Editing a minibinder against an actinomycete methyltransferase

The starting design was a helical minibinder of 69 residues, set against a loop-rich surface of a class I SAM-dependent methyltransferase from Actinomycetes. Nothing here was made or assayed, so all structures and effects on binding are predictions.

Target: MASRTVPERITWAVDQIQVAPGQRILEIGCGRGVAISLICDRLETGLVSGIDRSSTAVEAASALNARHLASGLATLRTVSLEDLQPPGLAFDTVFAVNVNLFWVRPPGQELEKIRRMLAPGGTLHLIYEPPSGDKARSTAETTETALEQAGYAVTTCTATARSGATLLCLTGRPR

Starting binder: MTAKEFFNTLYDKGFDNGKERFKEYLKEKKKEGGDLDEVFEDFMDEYAAYFNDSFTEDLKEAYLEIKKQ

Here is the predicted structure of the unmutated complex.
Amino acid sequence: MASRTVPERITWAVDQIQVAPGQRILEIGCGRGVAISLICDRLETGLVSGIDRSSTAVEAASALNARHLASGLATLRTVSLEDLQPPGLAFDTVFAVNVNLFWVRPPGQELEKIRRMLAPGGTLHLIYEPPSGDKARSTAETTETALEQAGYAVTTCTATARSGATLLCLTGRPR
Amino acid sequence: MTAKEFFNTLYDKGFDNGKERFKEYLKEKKKEGGDLDEVFEDFMDEYAAYFNDSFTEDLKEAYLEIKKQ
Repeated sequence: MASRTVPERITWAVDQIQVAPGQRILEIGCGRGVAISLICDRLETGLVSGIDRSSTAVEAASALNARHLASGLATLRTVSLEDLQPPGLAFDTVFAVNVNLFWVRPPGQELEKIRRMLAPGGTLHLIYEPPSGDKARSTAETTETALEQAGYAVTTCTATARSGATLLCLTGRPR
Repeated sequence: MTAKEFFNTLYDKGFDNGKERFKEYLKEKKKEGGDLDEVFEDFMDEYAAYFNDSFTEDLKEAYLEIKKQ
């Protein structure tokens, strides 16, 4: 068993999305699968899907989560959100940590794809650890505007990490 | 341009076109007489905590491509 210090932004992110045992959850940009592993510890009848454009990251995530892949509690795919074909079943929660999908182009295409993947009452959580207070404010403002323009109602939460850094979560609910 | 100034530019652009921007940063540091390995390692030691895994790999690819030139 590998026991390692998990980055605080990841434990905080998993707390923010409020995992319930029967939920269907998608992580965009799952990286090496640390959040996937933590979510699987909280699931019973649900599932978590992770996507990342990096095959190296997905290989590492698959090694870390091998038992959860074997049980069917987790699935992992090497694909970008842009290229993802939405699955037939909707998600209760979609989340991303430090993913810049929306900042540099019109936000509607990615956010509309996400909306189509959300079940009624489902939520999107965009989590960040900005490098300064100024960047935290600008990231929050830009992301909030993009979500609002795409038809999401938005709430914003922050916390202070043990390092002193700001942790930021924008939660979007489709209107 | 300093490493901090370059990082702030990447962050403000949402890491857009980051691989090509990093190649240009590395070329400029090499032209100034810098050791590419040290420049890359120092940059990642300071700033990689703010990157997701796929962006980290983009920057490594940029570094490896510049080393080949």

On the binder's first helix, F7 rested on the target's P131, and Y11 lay against P130, P131 and K135 while hydrogen bonding to T139. Binder D12 formed a salt bridge with K135, and Y50 met P131 from the third helix. In the binder's loops, G14 and F15 touched target N100, and N52 hydrogen bonded to the backbone of N98. On its fourth helix, D53 engaged target G31 and R32, S54 and D58 met target R53, and E57 reached target S54 and T56. Each mutant was compared with its parent, the best design up to then.

The first mutant combined Y11F and D58T, and predicted affinity fell sharply, leaving no reliable placement for the binder. Phenylalanine lacks the hydroxyl that could bond to target T139, and threonine cannot replace the salt bridge to target R53. Either loss could have been responsible.

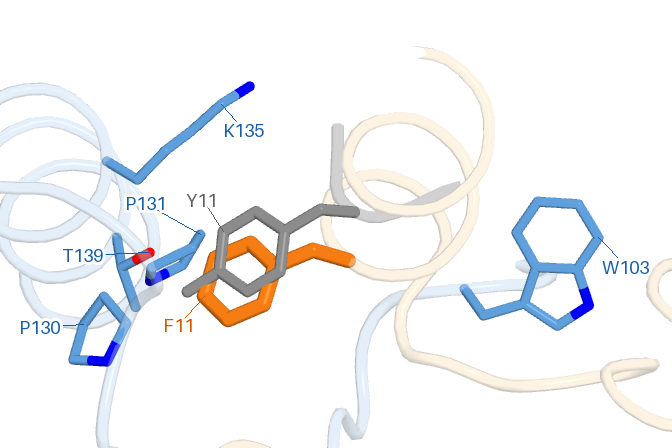
Y11F near target P131, K135 and T139, with the old side chain gray, the new one orange and target residues blue, as in all close-ups. Here and below, any dashes link polar atoms that lie close in one sampled model; some don't hold up in repeat predictions, and the text doesn't count them.

Y11H alone gave a far poorer predicted binder, again without a dependable arrangement. Histidine is shorter and more polar than tyrosine, so it probably could not both cover the target's prolines and reach T139.

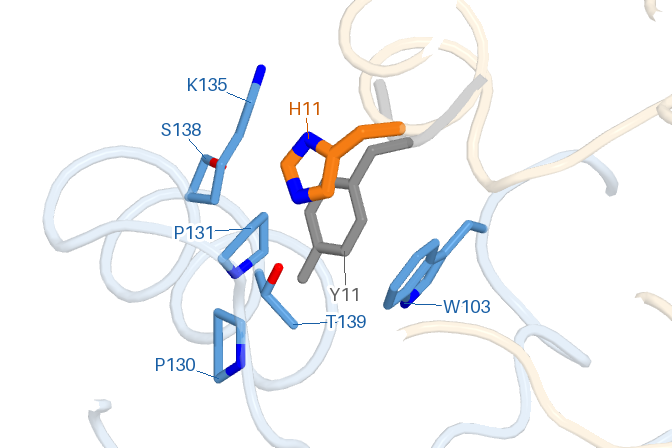
Y11H laid onto the parent's pose, near target P130, P131, K135 and T139.

K27E left predicted affinity about where it was. Neither side chain at this second-helix position engaged the target consistently. Elsewhere, binder A49 gained a backbone hydrogen bond to target R9 and D53 lost its salt bridge to R32. The edit was not kept.

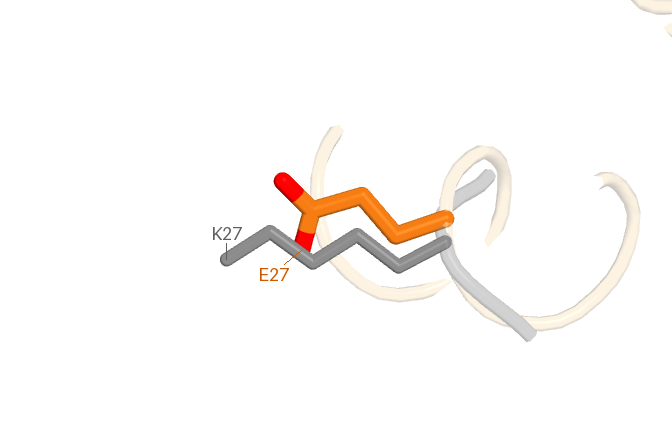
K27E, with no target residue close enough to be drawn.

With F51W, the modelled interaction got stronger. The phenylalanine in this binder loop had made no lasting contact, and tryptophan only grazed target R9 and N98. Around it, binder A49 gained a backbone hydrogen bond to N98 and Y50 reached E129, while Y11 lost P130 and N52 lost its bond to N98. The larger ring may have helped by reseating its neighbors. This became the parent, with Y11 also lying against target W103.

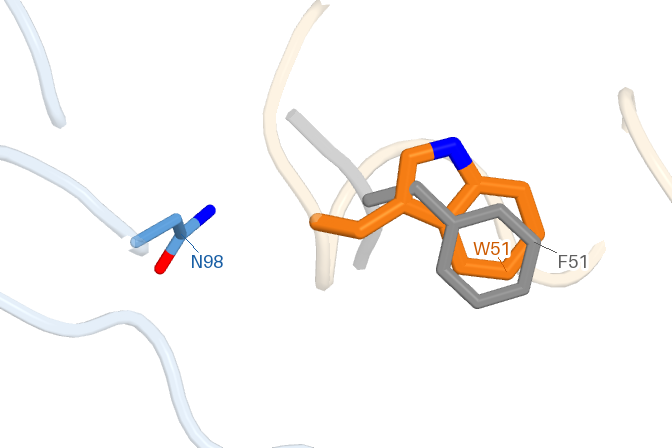
F51W beside target N98.

Y11F together with D12K was computed to be strongly unfavorable, and the complex could not be placed with any certainty. Besides removing the tyrosine hydroxyl, the pair put a positive charge where an aspartate had paired with target K135, plausibly turning attraction into repulsion.

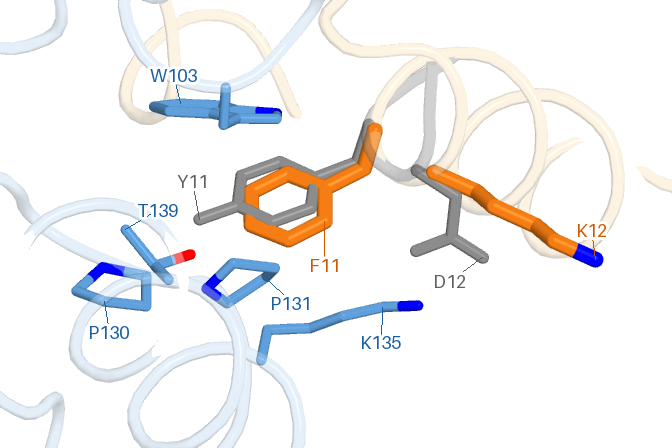
Y11F and D12K laid onto the parent's pose, near target W103, P131, K135 and T139.

The pairing of D12S and D53Q was predicted to weaken binding greatly, and no trustworthy complex emerged. The binder's aspartates had formed salt bridges with target K135 and R32, respectively. Serine and glutamine can hydrogen bond, but neither supplies the complementary charge.

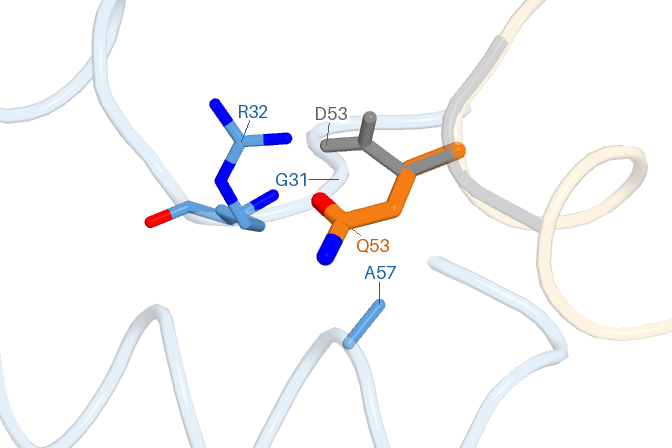
D53Q laid onto the parent's pose, near target G31, R32 and A57.

For F15D with D53G, predicted affinity dropped steeply and the binder's position became uncertain. A small acid replaced the ring against target N100. Glycine removed the side chain that had fitted against target G31 and R32, and may also have loosened the fourth helix.

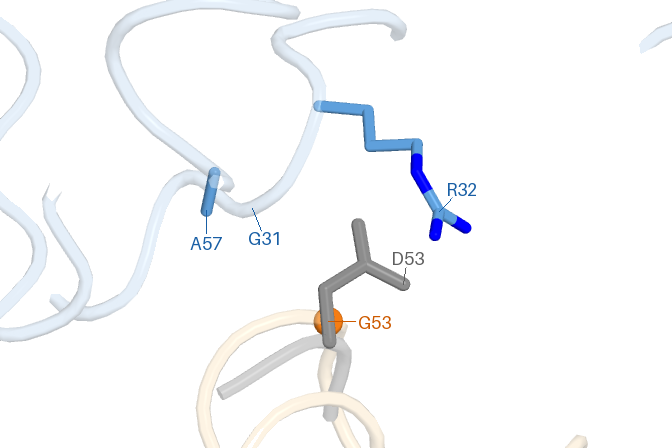
D53G near target G31, R32 and A57.

Y11W and Y50Q made the modelled interaction much weaker, with no settled binding mode. Both tyrosines had lain against target P131, and aromatic faces suit proline rings well. Tryptophan may have been too bulky, or glutamine a poor cover for the target's E129 to P131 stretch.

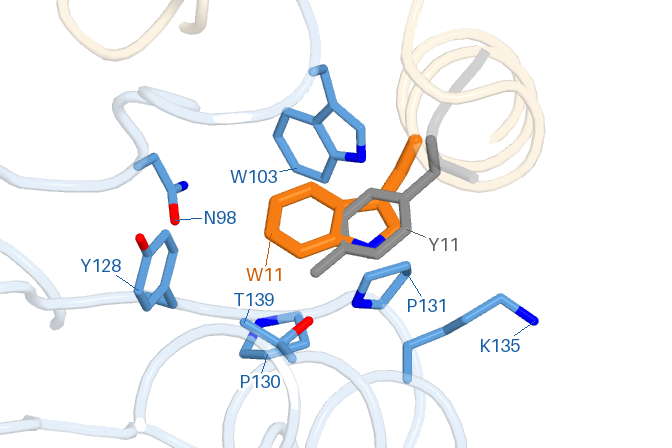
Y11W among target W103, P130, P131, K135 and T139.

Combining Y11W with A49E likewise produced a much poorer predicted binder whose placement was unresolved. Binder A49 had bonded to target N98 through its backbone, which glutamate could in principle still do. The shared tryptophan was a natural suspect, but it was never tried alone.

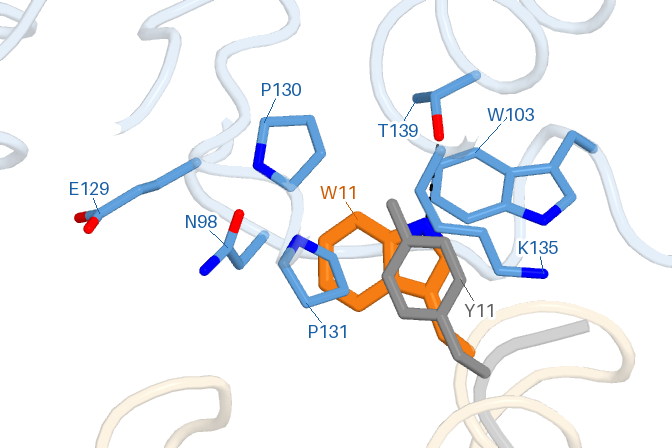
Y11W with target N98, W103, E129, P131 and T139 nearby.

F15N plus W51N proved heavily unfavorable in the computation and yielded no credible docking. The binder's rings beside target N100 and N98 both gave way to small amides, and the lost surface or looser loops may explain the result.

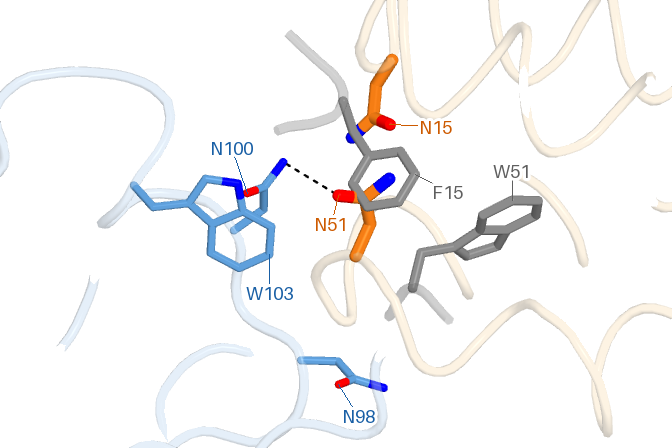
W51N and F15N near target N98, N100 and W103.

When Y11D was joined to E57R, predicted affinity fell a long way and the pose was again in doubt. Aspartate offers no ring for target W103 and P131. Arginine, replacing a glutamate against target T56, may also have brought positive charge too near target R53.

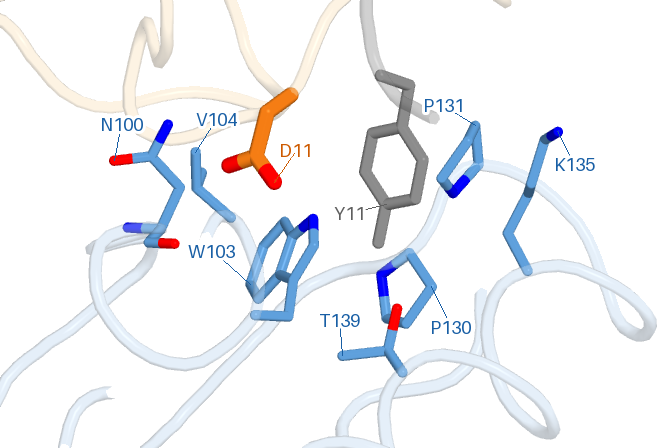
Y11D laid onto the parent's pose, near target W103, P131, K135 and T139.

D16E with A49P was predicted to strengthen binding. Binder D16 had rested against target V104, whereas the longer glutamate reached R105 and formed a salt bridge. Proline retained the backbone hydrogen bond to target N98 and may have stiffened that part of the binder. Binder F15 also gained contact with W103, and N52 recovered its bond to N98. Neither edit was isolated, and both passed into the new parent.

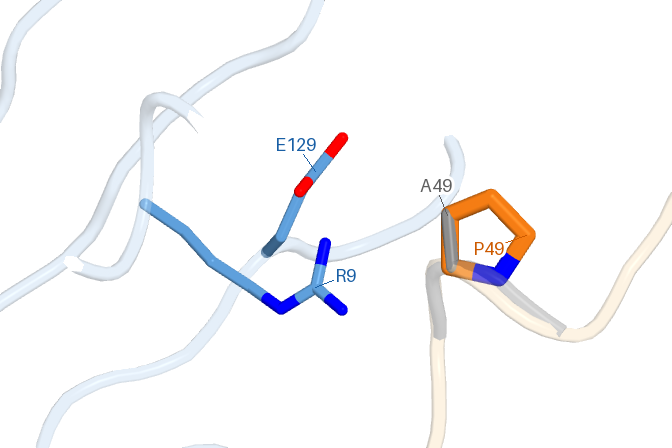
A49P near target R9 and E129.

E57V made no appreciable difference to the modelled interaction. Valine leaned on target T56 as glutamate had, suggesting that this contact did not need a charge. Binder F15 lost its contact with W103, and the parent stayed unchanged.

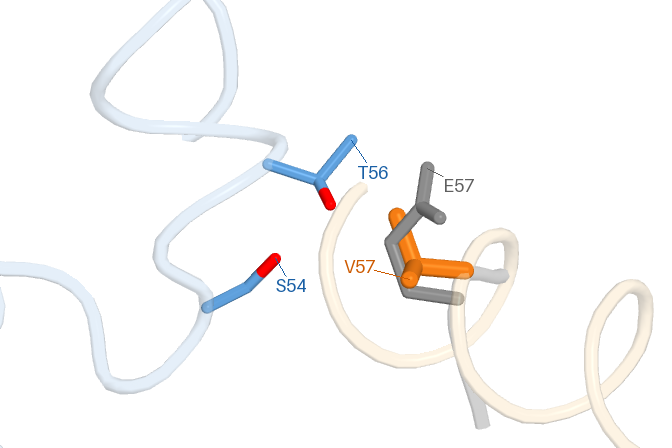
E57V beside target S54 and T56.

On this parent, Y11H was predicted to weaken binding. Histidine still touched target P131 and K135, but lost W103 and the hydrogen bond to T139, consistent with its shorter reach. Gains elsewhere, including a backbone hydrogen bond from binder P49 to target R9, evidently did not compensate. The edit was dropped.

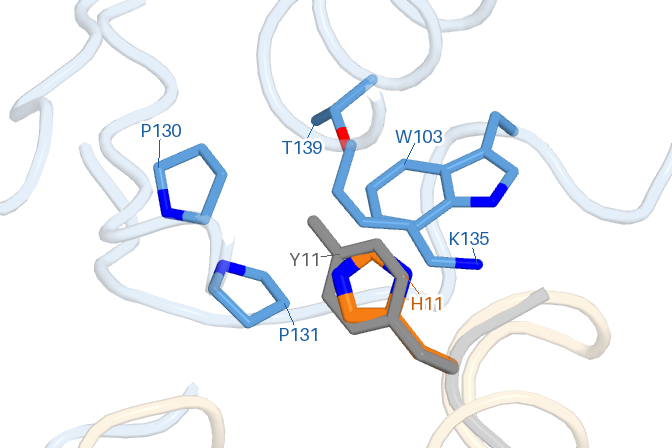
Y11H near target W103, P130, P131, K135 and T139.

With N8Y and E57V together, predicted affinity rose. Binder N8 had only brushed target K135, whereas tyrosine lay against both K135 and P131. Valine kept the contact with target T56, and binder G14 lost its backbone bond to N100. Since E57V alone had been neutral on the same parent, the added ring was the likely source of the gain. Both edits were kept.

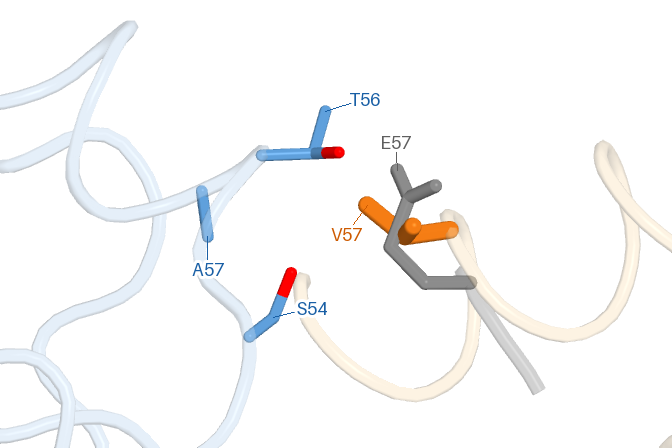
E57V near target S54, T56 and A57.

That mutant was the best overall, carrying N8Y, D16E, A49P, F51W and E57V. It was a far better predicted binder than the start, with a confidently modelled interface.

Final binder: MTAKEFFYTLYDKGFENGKERFKEYLKEKKKEGGDLDEVFEDFMDEYAPYWNDSFTVDLKEAYLEIKKQ

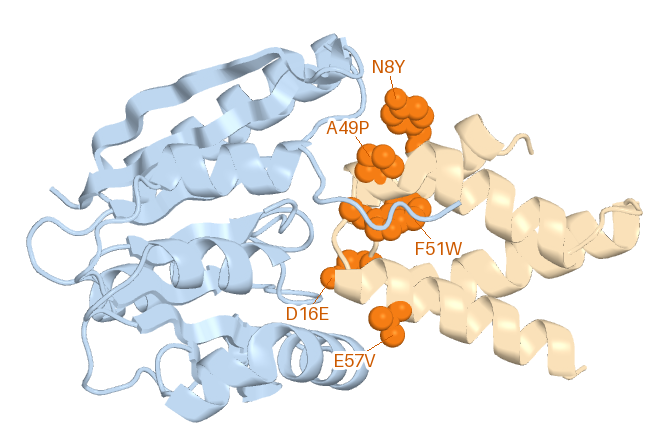
The final complex, with the target pale blue, the binder pale orange and side chains differing from the start as orange spheres.

The predictions favor a binder that surrounds the target's P131 and neighboring residues with aromatic rings, here F7, Y8, Y11 and Y50. Position 11 has the clearest preference, for a tyrosine that meets W103 and hydrogen bonds to T139. Histidine there was computed to be unfavorable on its own, and phenylalanine, tryptophan and aspartate appeared only in much poorer predicted binders, though always with a second edit.

The models also favor acids at binder positions 12, 53 and 58, facing target K135, R32 and R53. Removing or reversing those charges is best avoided, although that evidence comes entirely from double mutants, as does the case for keeping F15. Near target N98, they favor tryptophan at 51 and accommodate proline at 49, with hydrogen bonding that runs largely through backbone atoms. Glutamate at 16 is less certain, because its salt bridge was not among the final design's contacts. Position 57 accepts glutamate or valine against target T56, and reversing the charge at 27 brings no predicted benefit.